Client: The target is a DUF1801 domain-containing protein from the Bacteroidota/Chlorobiota group, possibly just one domain of it, and the binder is a nanobody.

Target sequence: MNYSKAVSDYINFAPSDQFEILETLRKLIHTNVKNVSEAIKWNMPVFSNPKNFCYLQSTKNHVTLGFYNPERINDSANLLEGTGKVMKHVKIKSKDEINTELFSKWLKIVSS

Starting binder: EVQLVESGGGLVQAGGSLRLSCVASGIDGLDGPTAWYRQPPGNERDWVATIIDDFRGYADSVKGRFTVSRDNAKNTLYLQMNSLEPEDTATYYCWDEDYEIWGQGTLVTVSS

Computed backbone of the complex, before any changes:
Amino acid sequence: MNYSKAVSDYINFAPSDQFEILETLRKLIHTNVKNVSEAIKWNMPVFSNPKNFCYLQSTKNHVTLGFYNPERINDSANLLEGTGKVMKHVKIKSKDEINTELFSKWLKIVSS
Amino acid sequence: EVQLVESGGGLVQAGGSLRLSCVASGIDGLDGPTAWYRQPPGNERDWVATIIDDFRGYADSVKGRFTVSRDNAKNTLYLQMNSLEPEDTATYYCWDEDYEIWGQGTLVTVSS
């Protein structure tokens, strides 16, 4: 996995209750998408292959997992939030809210 | 046909305020990530502020002094700049992530 120091530092400086969430999501991204590049953009991790396909954001109360091109996702349960045309996200407050199977499918769809 | 046009720059005394505007045309709106950058004379372009859905991020040098906002009805991104210092002198650019386009820039000069 091509982990950048900048993203590792971001995760290490996040609130301690978000560290495991961020590490789990970062691993999920690299596991489900080949040749992932990481960068800090706008003070948050952005992931690309070669175009940006998702981002992570540490906020005061939750972690955001954001997706580019959400129109490609069949979100029958209406879990994606945001008013954006080209980006939508989910908010994650604890590790047990990480739907590994669903997020793996979404990550593969938006990165292809 | 897709354009971003910045305005509102000018000469202002240190401690003063300006509001910059970035009007988008030829697109449905500023729904995705949009940002302000600035290029001080003789230097590289630096990130200033970003708005993504309900997230707003700022470079450390402008936190507490600058505020980014968006009016979706007018397809306009704003940068409110308060407590301006000579170091804020730069050409300010608007950036749209969806279309990967820059505006032409608006010059801000802060005099002592």
């Amino acid at each position: 996995m091509n982990y950048s120091k900048a993203v590792s530092d971001y995760i290490n400086f996040a609130p301690s209750d978000q560290f495991e969430i961020l590490e789990t999501l970062r691993k999920l991204i690299h596991t489900n998408v080949k040749n992932v590049s990481e960068a800090i953009k706008w003070n948050m991790p952005v992931f690309s292959n070669p175009k940006n396909f998702c981002y992570l954001q540490s906020t005061k109360n939750h972690v955001t997992l954001g997706f580019y091109n959400p129109e490609r996702i069949n979100d029958s349960a209406n879990l994606l939030e945001g008013t954006g045309k080209v980006m939508k996200h989910v908010k994650i407050k604890s590790k047990d809210e990480i739907n590994t199977e669903l997020f793996s499918k979404w990550l593969k769809i938006v990165s292809s | 046909e897709v354009q971003l046009v910045e305005s509102g720059g000018g000469l202002v005394q240190a401690g003063g305020s300006l509001r910059l505007s970035c009007v988008a045309s030829g697109i449905d709106g500023l729904d995705g990530p949009t940002a302000w950058y600035r290029q001080p004379p003789g230097n590289e372009r630096d990130w200033v502020a970003t708005i993504i859905d309900d997230f707003r991020g700022y470079a450390d040098s402008v936190k507490g002094r600058f505020t980014v906002s968006r009016d979706n009805a007018k397809n306009t991104l704003y940068l409110q700049m308060n407590s301006l210092e000579p170091e804020d002198t730069a050409t300010y650019y608007c950036w749209d992530e969806d279309y990967e386009i820059w505006g032409q820039g608006t010059l801000v000069t802060v005099s002592s």

Where is the site?

Consultant: It spans target strands carrying M44, Y55, Y68, M87 and H89, and loops carrying W42, N43 and E81 through V86. Numbering is sequential along each chain, with no antibody scheme. All structures and binding changes here are computed, not measured.

Client: Does F55Y, in CDR2, reduce the binder's affinity for the target?

Consultant: No, predicted affinity stays about the same. Both rings rest against target Q57, and tyrosine adds a hydrogen bond to the target's W42 backbone, apparently for no net gain. The starting design remains the running best.

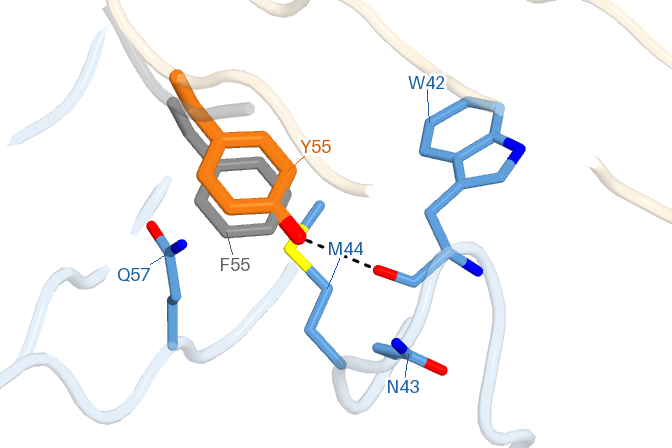
F55Y beside target W42, M44 and Q57, with the old side chain gray, the new one orange and the target blue. Dashes in these pictures mark polar contacts in a single prediction; the text follows the consensus of the predictions, so the two can differ.

Client: Is binding preserved, improved or reduced following P33V, in CDR1?

Consultant: Improved, by prediction. Valine keeps proline's contacts with target W42 and M87 and also reaches Y68, so its branched side chain seems to fit this hydrophobic patch better. Binder W95 also settles against W42, though binder E97 loses its salt bridge to target K41. This becomes the running best.

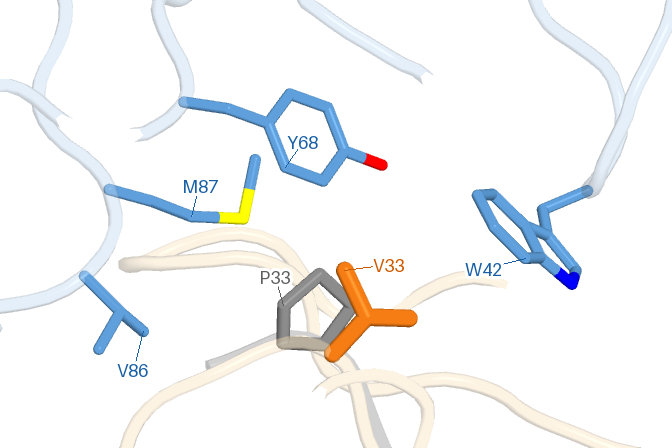
P33V with target W42, Y68, V86 and M87.

Client: Evaluate the effect of F55V on affinity.

Consultant: Predicted affinity increases. Phenylalanine lies against target M44 and Q57, whereas valine meets target Y55 and H89. Binder D53 trades its hydrogen bond with target H89 for one with the T83 backbone, and binder D54 takes over H89. The smaller side chain may let CDR2 sit better. The running best now carries P33V and F55V.

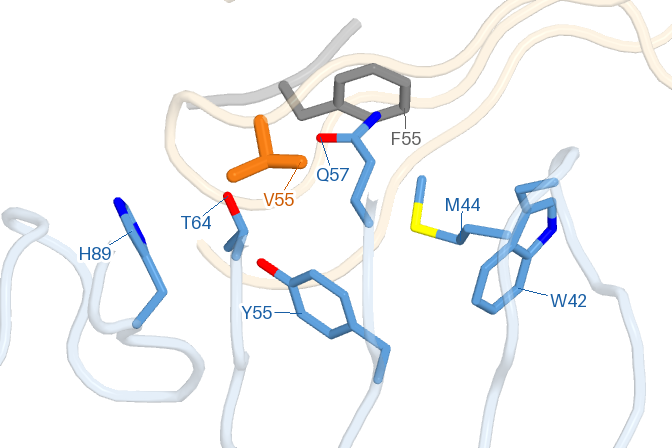
F55V with target M44, Y55, Q57 and H89.

Client: Does D31Y, in CDR1, reduce affinity?

Consultant: Yes, the model predicts a reduction. Aspartate touches target G84, and tyrosine touches both G84 and K85. The extra contact may not repay the loss of a negative charge near that lysine. The running best keeps D31.

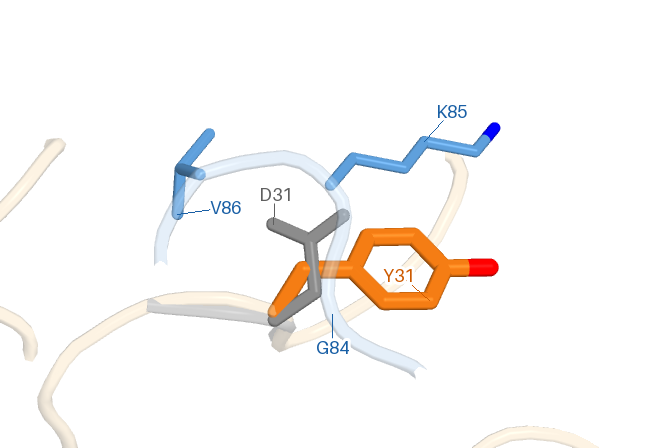
D31Y with target G84, K85 and V86.

Client: Is binding preserved, improved or reduced following I52F, in CDR2?

Consultant: Greatly reduced, in the prediction. Phenylalanine retains isoleucine's contacts with target Y55 and M87 and adds M44, but binder R56 loses its backbone hydrogen bond to target Q57. The ring may be bulky enough to displace the loop, and I52 stays.

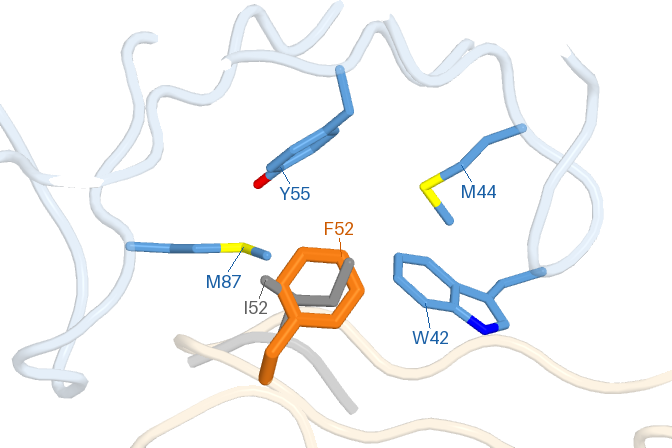
I52F with target M44, Y55 and M87.

Client: Evaluate the effect of D31L.

Consultant: Predicted affinity decreases sharply. Aspartate sits against target G84, but with leucine the model cannot place the binder reliably, so there are no new contacts to read. Together with tyrosine, this suggests that a small, charged residue suits this loop better than a hydrophobic one. The replacement is dropped.

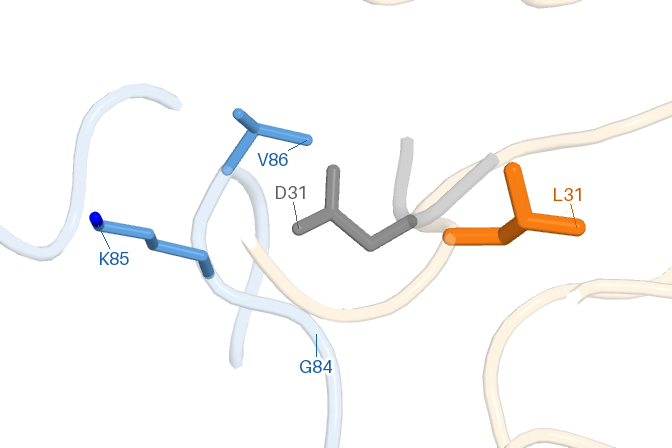
D31L with target G84, K85 and V86.

Client: Does D53L, in CDR2, reduce affinity?

Consultant: Yes, predicted affinity falls steeply. Aspartate nestles against target G82 and hydrogen-bonds to the T83 backbone. Leucine yields no dependable binding position, plausibly because its side chain cannot make that bond. D53 is retained.

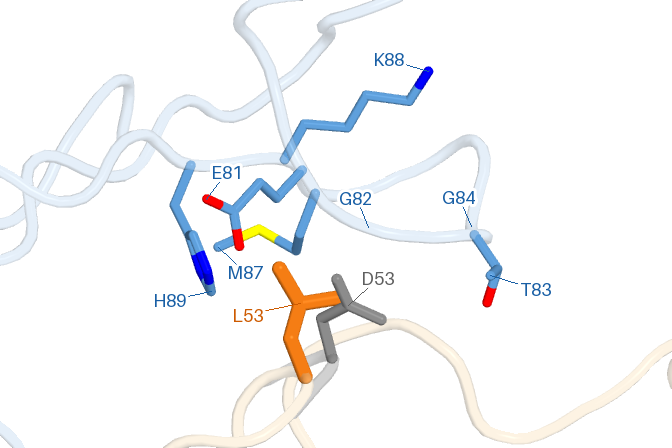
D53L with target G82, T83, G84 and H89.

Client: Is binding preserved, improved or reduced following I52V?

Consultant: Reduced, and the predicted loss is large. Isoleucine rests on target Y55 and M87, while valine, just one carbon smaller, leaves the modelled complex uncertain. Since phenylalanine also fares badly, this spot appears to need a close match in size and shape. The running best is unchanged.

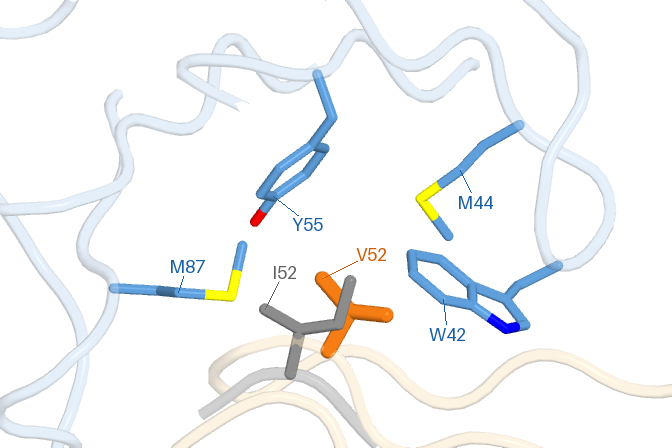
I52V with target M44, Y55 and M87.

Client: Evaluate the effect of D54W, in CDR2.

Consultant: Computed affinity decreases greatly. Tryptophan hydrogen-bonds to target H89, as aspartate does, and also leans on H89 and K91. However, binder D53 lets go of target G82 and T83, and binder R56 loses its bond to target Q57. The large ring probably shifts the loop, and it removes a charge suited to K91. D54 stays.

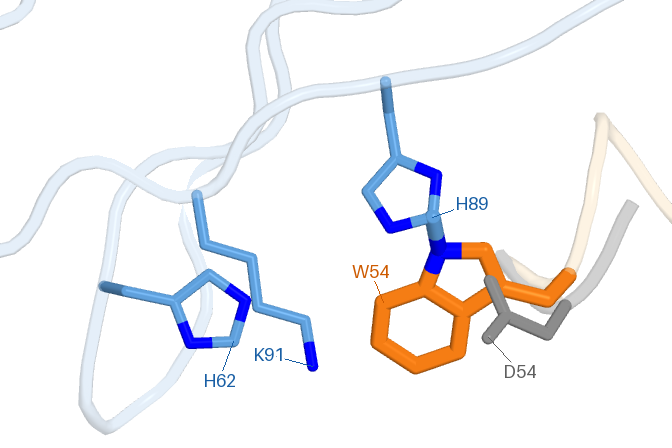
D54W with target H62, H89 and K91.

Client: Does E97P, in CDR3, reduce affinity?

Consultant: Yes, by a wide predicted margin. Glutamate hydrogen-bonds to target N52 and Y68 and lies along the Y68 ring. With proline, no trustworthy arrangement emerges. It cannot supply those bonds and restricts the backbone, and either could be responsible. E97 is kept.

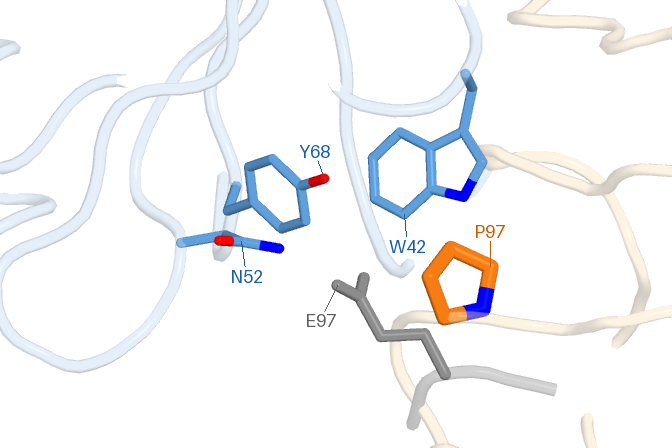
E97P with target W42, N52 and Y68.

Client: Is binding preserved, improved or reduced following A59H, in CDR2?

Consultant: Roughly preserved, the model predicts. Alanine only grazes target N43, and histidine finds no lasting contact, so the position seems peripheral. The running best keeps alanine.

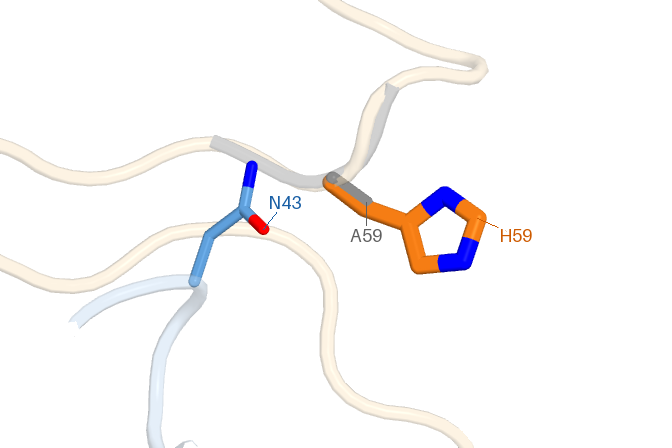
A59H with target N43.

Client: Evaluate the effect of G32F, in CDR1.

Consultant: Predicted affinity decreases heavily. Glycine just brushes target V86 and M87, and phenylalanine leaves the binder without a reliable placement. There may be no room for a ring, or the loop may need glycine's backbone freedom. The replacement is not kept.

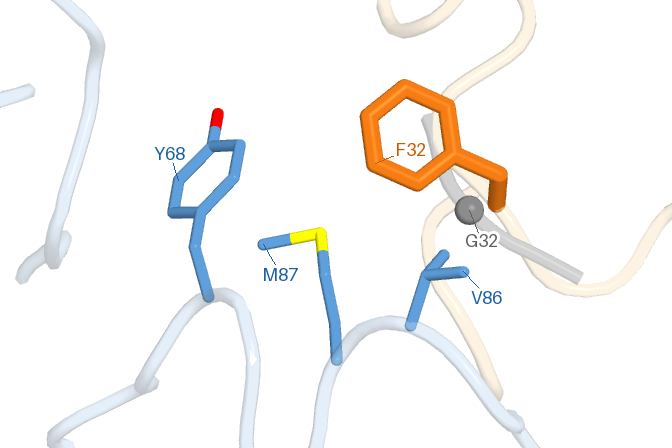
G32F with target Y68, V86 and M87.

Client: Does W95F, in CDR3, reduce affinity?

Consultant: Yes, the expected drop is large. Tryptophan presses against target W42, whereas phenylalanine holds no consistent contact. Binder E97 also loses target Y68, and binder D54 its bond to target H89. The larger ring seems necessary to reach W42 and steady the surrounding interface, so W95 stays.

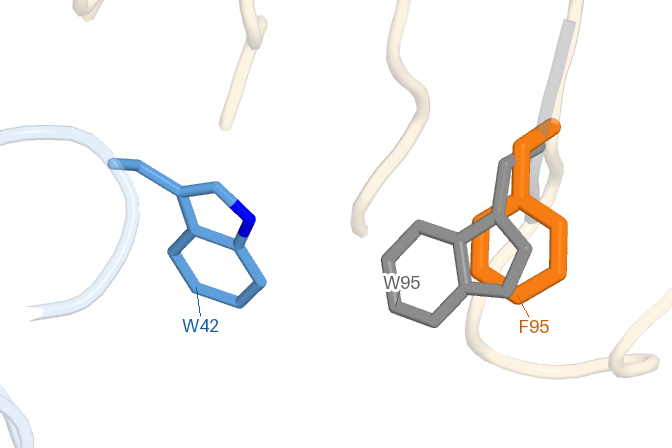
W95F with target W42.

Client: Is binding preserved, improved or reduced following G57S, in CDR2?

Consultant: Improved, according to the prediction. Glycine only skims target W42 and M44. Serine hydrogen-bonds to the W42 backbone, and binder D54 gains a salt bridge with target K91. A small polar side chain apparently adds an anchor without crowding the loop. G57S joins P33V and F55V in the running best.

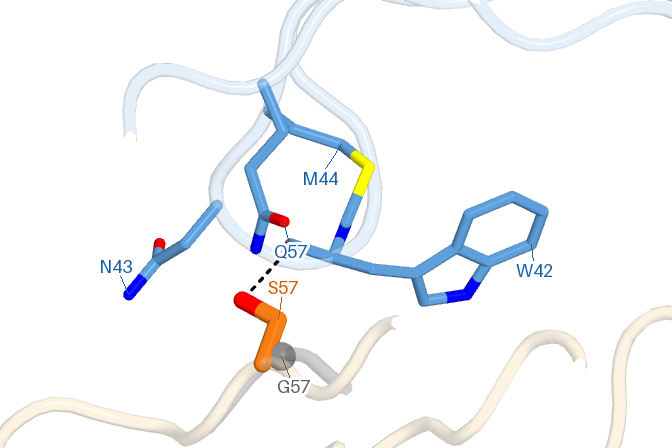
G57S with target W42, N43, M44 and Q57.

Client: Evaluate the effect of V55Y.

Consultant: Predicted affinity decreases. In the running best, valine makes only glancing contact with target Y55, Q57, T64 and H89. Tyrosine lies against Q57, T64 and H89 and hydrogen-bonds to target H62 and T64, but binder D53 loses its hold on target G82 and T83. As with phenylalanine, a ring here seems to keep D53 from that loop. Valine stays.

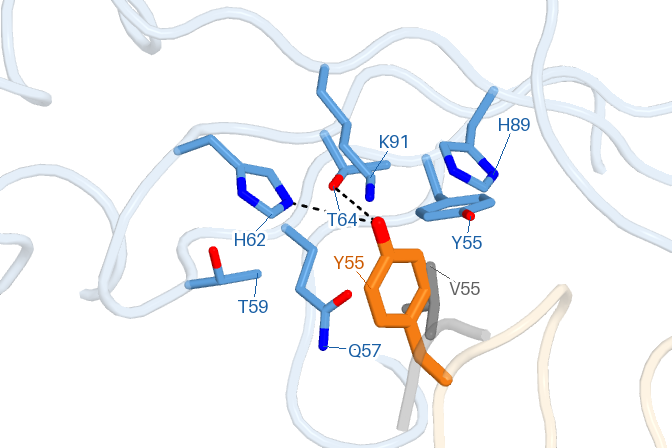
V55Y with target Y55, Q57, H62, T64 and H89.

Client: Does R56G, in CDR2, reduce affinity?

Consultant: Yes, predicted affinity is far lower. Arginine hydrogen-bonds through its backbone to target Q57, while glycine keeps no stable contact. Binder D53 also leaves target G82 and T83, and binder V33 leaves target Y68. Glycine has the same backbone groups, so its flexibility may be what unsettles the loop. R56 is retained.

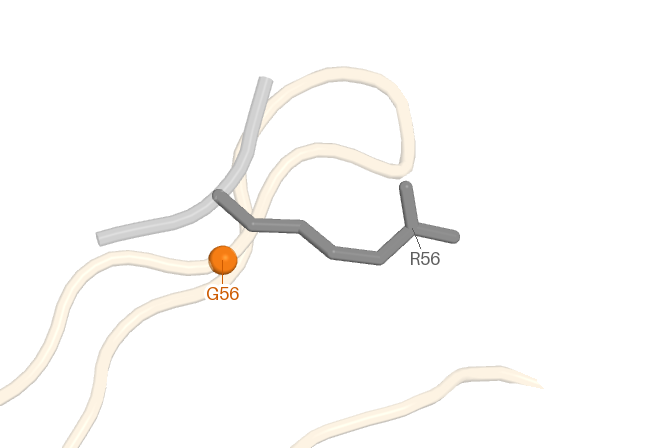
R56G, with no target residue near enough to be drawn.

Client: Which design is best overall?

Consultant: The one carrying P33V, F55V and G57S. Its predicted binding is far better than the starting design's, and its interface is modelled with confidence.

Final binder: EVQLVESGGGLVQAGGSLRLSCVASGIDGLDGVTAWYRQPPGNERDWVATIIDDVRSYADSVKGRFTVSRDNAKNTLYLQMNSLEPEDTATYYCWDEDYEIWGQGTLVTVSS

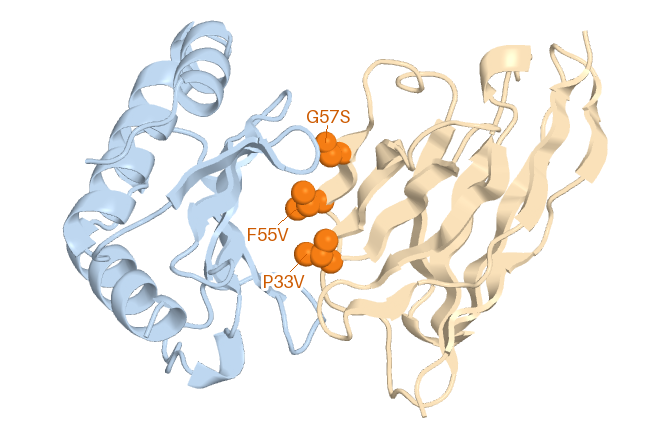
The whole final complex, with the target pale blue, the binder pale orange and the side chains that differ from the start as orange spheres.

Client: What does this target want from a binder?

Consultant: The predictions favor a snug hydrophobic center ringed by polar anchors. Target W42 is surrounded by binder V33, W95 and the framework's Y37, W47 and T50, although those framework positions are untested. Binder V33 and I52 cover target M87, with valine preferred to proline at 33, isoleucine to valine or phenylalanine at 52, and tryptophan to phenylalanine at 95.

Around that center, the predictions favor acidic binder residues: D31 by target K85, D53 at T83, D54 at H89 and K91, and E97 at N52 and Y68. They also favor a compact valine at binder position 55, serine at 57 for the target's W42 backbone, and R56 with its backbone bond to target Q57.

They disfavor rings at binder positions 32, 52, 54 and 55, hydrophobic replacements for those acids, and glycine at 56. Extra contacts from one large side chain are a poor bargain in these models when its neighbors lose their hydrogen bonds.